Researcher: The surface this antibody Fv covers is a patch of short strands and loops on an acyltransferase from Flammeovirga pectinis.

Target sequence: MYISMFLKEEKQKFIGIGSIIVSREYISIGKGTHVAEYTVIRDQDHLISDLNKFHTKPIIIKENVWICNKVSILKGTTINSNSILGAHAVVNKDIPANSLAVGIPVEIK

Starting design: VH: QVQLQESGPGLVKPSETLSLTCAVSGHSVTSFALNGWIRQPPGRGLEWIGSIFNRFLTFTNPSLKSRATISVDTSKNQFSLKLNSVTAADTAVYYCARTYVDNFLFLYWGQGTLVTVSS VL: DIQLTQSPSFLSASVGDRVTIICRASQGIIDELAWYQQKPGKAPKLLIYAADRLQSGVPSRFSGSGSGTEFTLTISSLQPEDFATYYCQQGLDVSATFGQGTKVEIK

Numbering is sequential along each chain. What sits where?

Modeller: The target's Trp66, Ile84 and Leu100 meet hydrophobic VH residues, while its Lys70, His88 and Lys109 meet acidic VL residues. All structures and binding effects here are predicted from models, not measured.

Researcher: With the starting design as the reference, would VH p.Phe104Leu/VL p.Asp31Trp outcompete it?

Modeller: No, it is predicted to lose. VH Phe104 rests against target Trp66, Ile84 and Gly86, while VL Asp31 forms a salt bridge with target Lys70 and a hydrogen bond with His88. The mutant has no reliable pose, so its contacts are unknown.

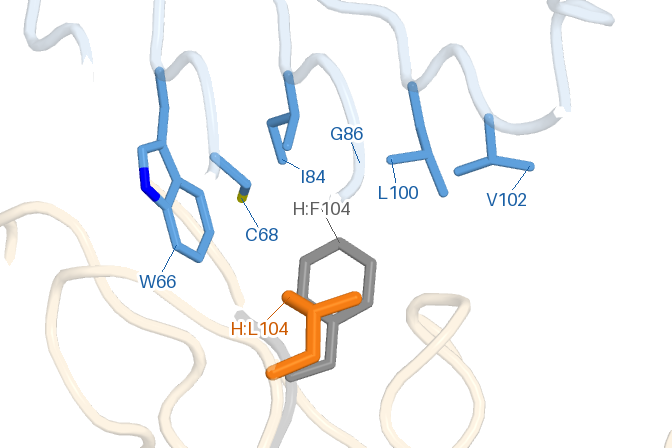
VH p.Phe104Leu overlaid on the reference pose near target Trp66 and Ile84, with the old side chain gray, the new orange and target residues blue. In every panel, a dashed line is a polar contact in that particular model; the discussion ignores those that don't recur across predictions.

Researcher: Does VH p.Phe104Leu alone favour binding or disfavour it?

Modeller: The prediction disfavours it, again without a dependable pose. Leucine is hydrophobic, but may lack the reach and flat face to span target Trp66 and Ile84.

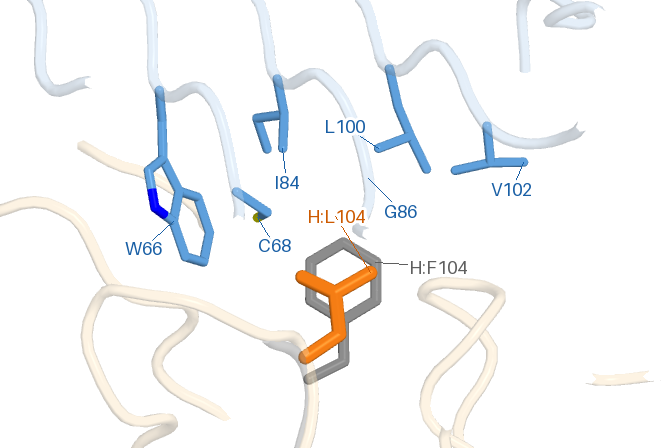
VH p.Phe104Leu near target Trp66, Ile84 and Gly86.

Researcher: Does the VL p.Asp93Asn mutant hold the target more tightly?

Modeller: Seemingly not; its predicted grip loosens. Asp93 forms a salt bridge with target Lys109. The new pose is uncertain, but asparagine is similar in size and neutral, suggesting the charge matters.

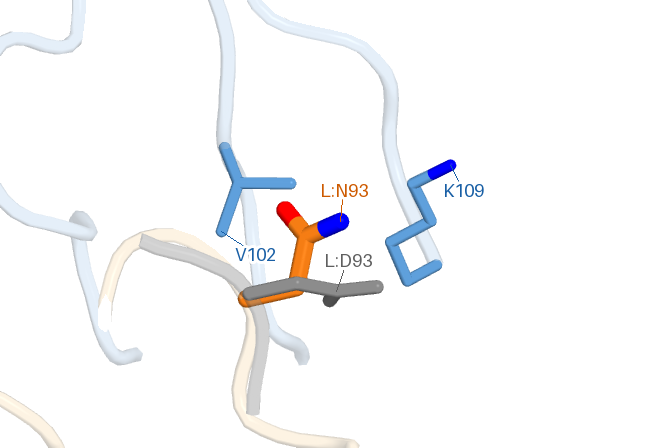
VL p.Asp93Asn near target Val102 and Lys109.

Researcher: In which direction does VH p.Asp102Ser/VL p.Ile30Phe push binding?

Modeller: Upward, in the prediction, making this the reference. VH Asp102 puts a negative charge beside target Glu37; serine hydrogen-bonds to that glutamate and keeps the backbone bond to target Asn69. VL Phe30 retains isoleucine's contact with target His88 and also reaches Ile104. Either relieved repulsion or added packing could be responsible.

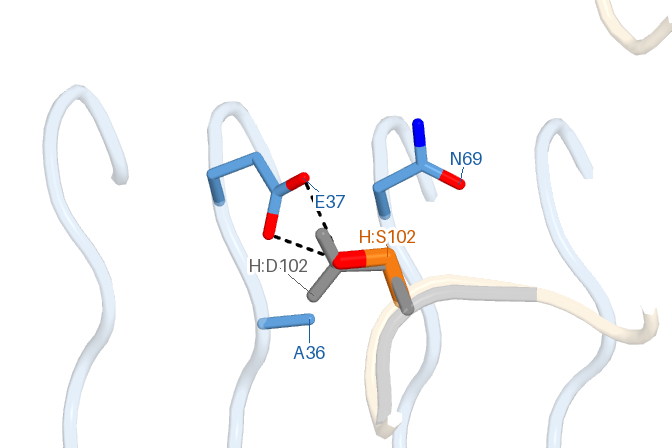
VH p.Asp102Ser near target Glu37 and Asn69.

Researcher: How does VH p.Phe104His/VL p.Asp31Glu fare against the reference?

Modeller: It is predicted to fare worse. VL Glu31 preserves the bonds to target Lys70 and His88. VH Phe104 now touches target Trp66, Cys68, Ile84, Gly86 and Leu100, but histidine keeps only Trp66. A polar ring probably suits this greasy patch poorly, though the pair's effects cannot be separated.

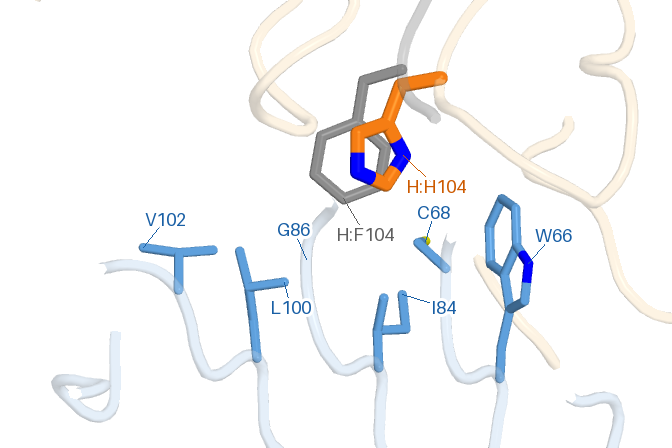
VH p.Phe104His near target Trp66, Ile84 and Leu100.

Researcher: Does VH p.Val101Pro bring about stronger binding?

Modeller: Yes, stronger binding is predicted, and proline is carried forward. It keeps valine's backbone hydrogen bond to target Trp66 but loses packing against His34, while VH Phe59 gains target Ile84. The contacts hardly explain the gain; proline may suit the shape of this CDR-H3 loop better.

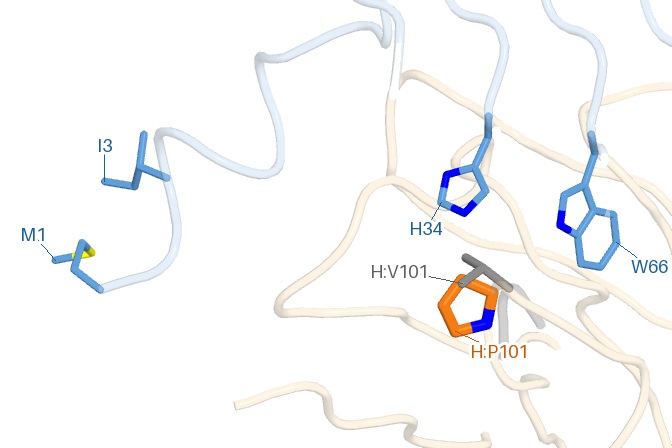
VH p.Val101Pro near target His34 and Trp66.

Researcher: Would VH p.Thr99Asp/p.Asn103Leu outcompete the reference?

Modeller: No, it is expected to lose by a wide margin. VH Thr99 grazes target Trp66, and VH Asn103 brushes target Trp66, Cys68 and Asn69. Burying a charge or losing a polar side chain could disturb the loop, but without a trustworthy pose the cause stays open.

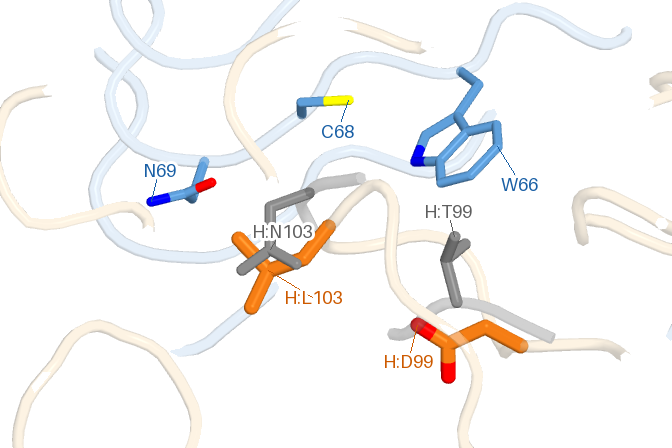
VH p.Thr99Asp/p.Asn103Leu near target Trp66, Cys68 and Asn69.

Researcher: Does VH p.Phe32His favour binding or disfavour it?

Modeller: It favours predicted binding and joins the reference. Phenylalanine lies against target Gly32, His34, Asn64 and Trp66. Histidine keeps His34 and Trp66 and hydrogen-bonds to the Gly32 backbone, so a polar ring seems suited to this spot. VH Phe53 and Asn54 also pick up target Asn82.

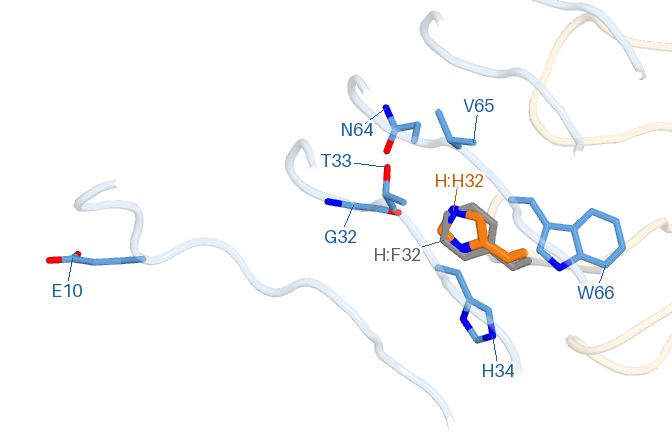
VH p.Phe32His near target Gly32, His34 and Trp66.

Researcher: Does VH p.Phe59Met/p.Pro101Val hold on more tightly?

Modeller: Seemingly not; the modelled grip loosens greatly. VH Phe59 covers target Ile84 and Leu100, whereas methionine only skims Leu100. VH Val101 makes the contacts proline now makes, with target His34 and Trp66, but undoes an earlier gain. Both substitutions may contribute.

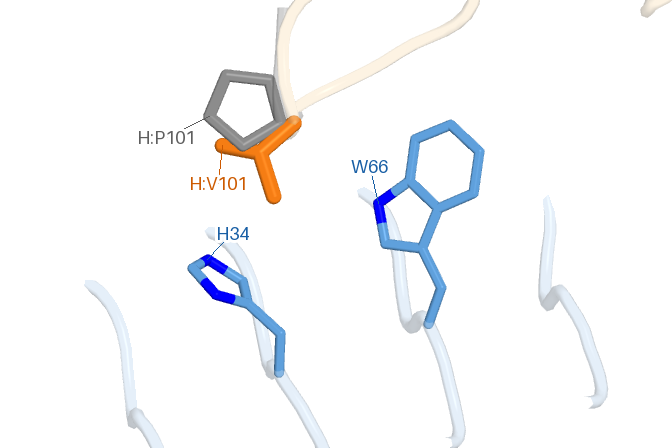
VH p.Pro101Val near target His34 and Trp66.

Researcher: Which way does VH p.Phe104Val push binding?

Modeller: Sharply downward, by prediction. Valine keeps target Trp66 but loses Cys68 and Ile84. Taken with the leucine and histidine mutants, this suggests the site needs both size and hydrophobicity.

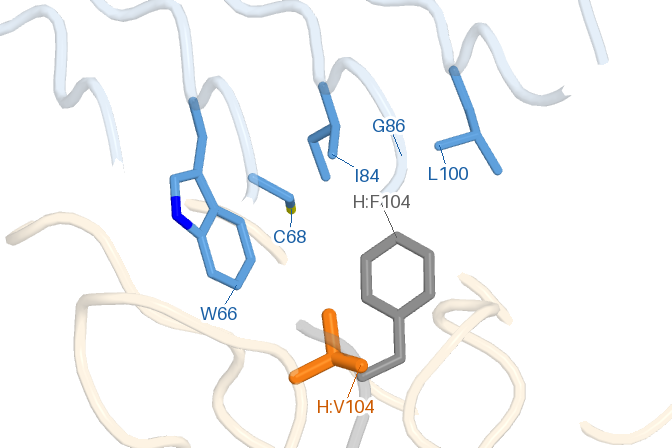
VH p.Phe104Val near target Trp66, Cys68 and Ile84.

Researcher: How does VH p.Pro101Ser compare with the reference?

Modeller: It is expected to fare about equally, so proline stays. Serine keeps the backbone bond to target Trp66 and the packing on His34, and adds a hydrogen bond to His34. Proline's rigidity thus seems dispensable; valine's branched shape may be the drawback, or serine's extra bond may compensate.

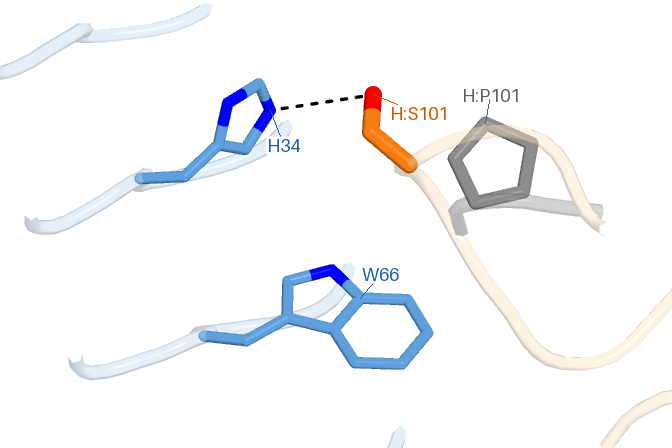
VH p.Pro101Ser near target His34 and Trp66.

Researcher: Does VH p.Phe59Val bring about stronger binding?

Modeller: No, predicted binding weakens. Valine loses target Ile84 and scarcely reaches Leu100, and new contacts from VH Phe56 and Leu57 do not make up for it. As methionine also falls short of Ile84, a broad ring probably bridges the two best.

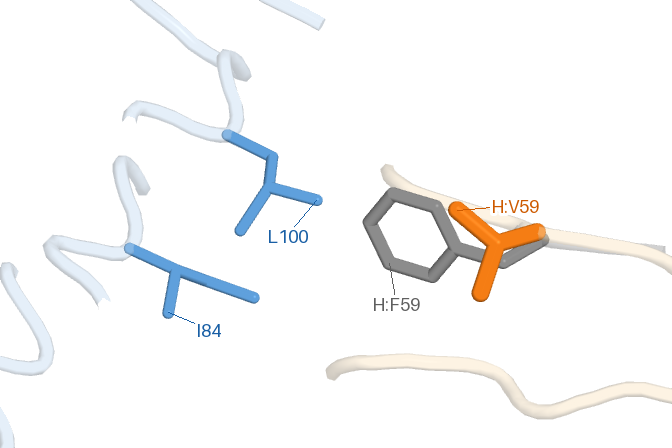
VH p.Phe59Val near target Ile84 and Leu100.

Researcher: Would VL p.Leu92Tyr outcompete the reference?

Modeller: Plausibly not; the predictions are evenly matched, and leucine stays. It sits against target Ala87, while tyrosine only lightly touches Ala87, His88 and Gly103. The larger ring apparently finds no snug fit.

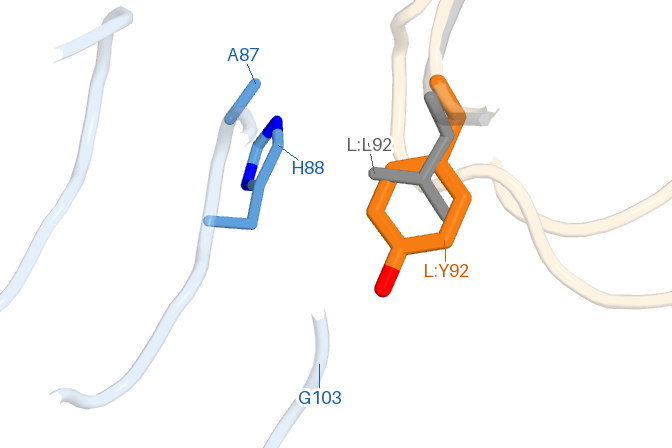
VL p.Leu92Tyr near target Ala87, His88 and Gly103.

Researcher: Does VH p.Thr30Ile favour binding or disfavour it?

Modeller: Neither, the prediction suggests, so it is not kept. Threonine has no consistent target contact, and isoleucine merely grazes target Glu10. VH Asn54 loses its hydrogen bond to target Asn82 at no evident cost.

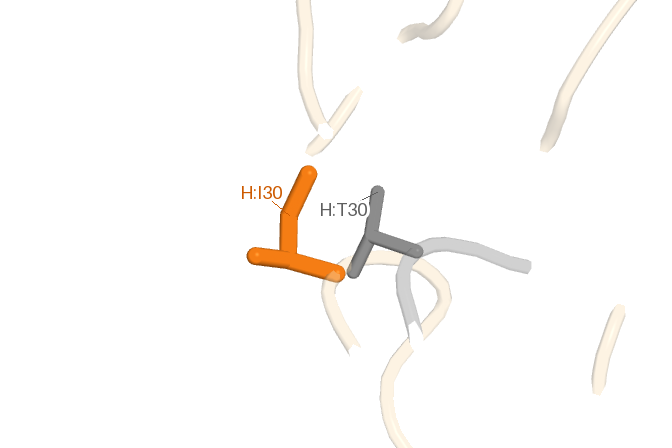
VH p.Thr30Ile, with no target residue close enough to draw.

Researcher: Does VH p.Asn103Ser hold the target more tightly?

Modeller: Seemingly yes, in the model, and it becomes the reference. Like asparagine, serine only brushes target Trp66, Cys68 and Asn69, adding a light touch on Ala87. Neighbouring VH Ser102 gains another backbone hydrogen bond to target Asn69, although VH Phe104 and VL Leu92 shed some packing. The smaller side chain may let the loop settle better.

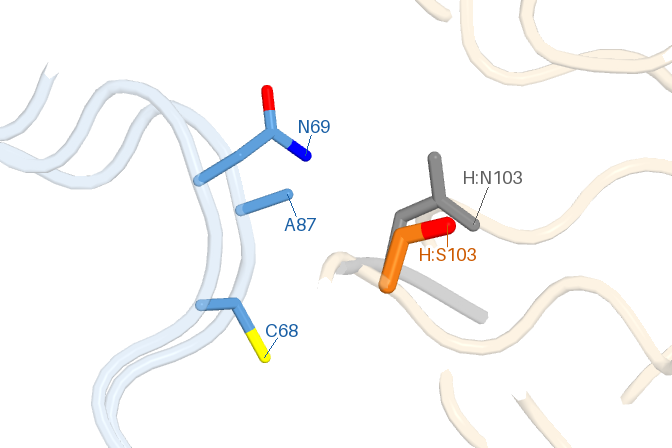
VH p.Asn103Ser near target Cys68, Asn69 and Ala87.

Researcher: In which direction does VH p.Leu57Met/p.Leu105Ile push binding?

Modeller: Downward, as computed, so both leucines stay. VH Met57 keeps leucine's contacts with target Ile84, Asn98 and Ser99, and neither residue at VH 105 touches the target consistently. VH Phe104 loses target Leu100, hinting at an indirect effect, but the contacts do not single out either substitution.

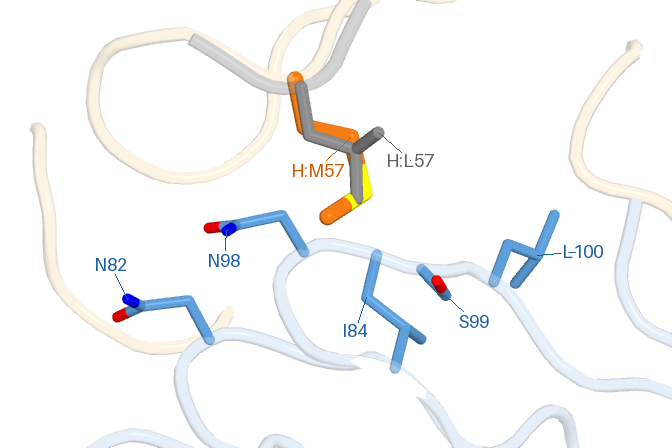
VH p.Leu57Met near target Ile84, Asn98 and Ser99.

Researcher: Which design comes out best overall?

Modeller: The one carrying VH p.Phe32His/p.Val101Pro/p.Asp102Ser/p.Asn103Ser and VL p.Ile30Phe. It is predicted to bind far better than the start, with a confidently modelled interface.

Final design: VH: QVQLQESGPGLVKPSETLSLTCAVSGHSVTSHALNGWIRQPPGRGLEWIGSIFNRFLTFTNPSLKSRATISVDTSKNQFSLKLNSVTAADTAVYYCARTYPSSFLFLYWGQGTLVTVSS VL: DIQLTQSPSFLSASVGDRVTIICRASQGIFDELAWYQQKPGKAPKLLIYAADRLQSGVPSRFSGSGSGTEFTLTISSLQPEDFATYYCQQGLDVSATFGQGTKVEIK

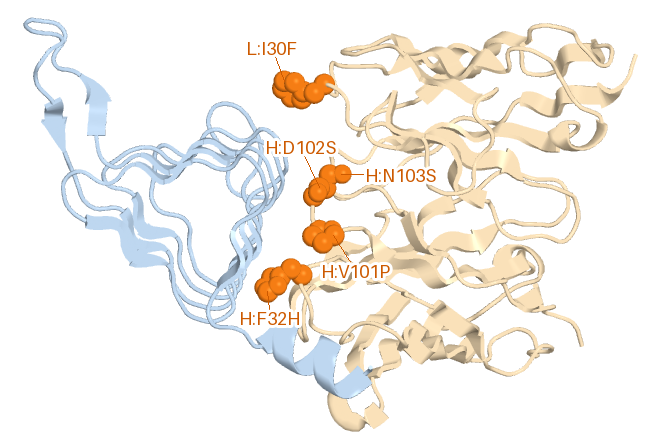
The final complex, with the target pale blue, the binder pale orange and side chains that differ from the start as orange spheres.

Researcher: What does this target want from a binder?

Modeller: The predictions favour phenylalanine at VH 104 and 59, covering target Trp66, Ile84 and Leu100 alongside VH Leu34, Phe53 and Leu57. Around that core they favour a hydrogen-bonding ring at VH 32, proline or serine at VH 101, and a small polar residue at VH 103. Neutral VH Ser102 beside target Glu37 and VL Phe30 against target His88 and Ile104 are favoured as a pair.

VL Asp31 keeps its salt bridge to target Lys70 and, with VL Glu32, bonds to His88. VL 93 appears to need its charge, although its salt bridge is not evident in the final model. The predictions argue against shrinking either core phenylalanine and, less firmly, against a polar ring at VH 104 or an acid facing target Glu37. Extra bulk at VH 30 or VL 92 brings no predicted benefit.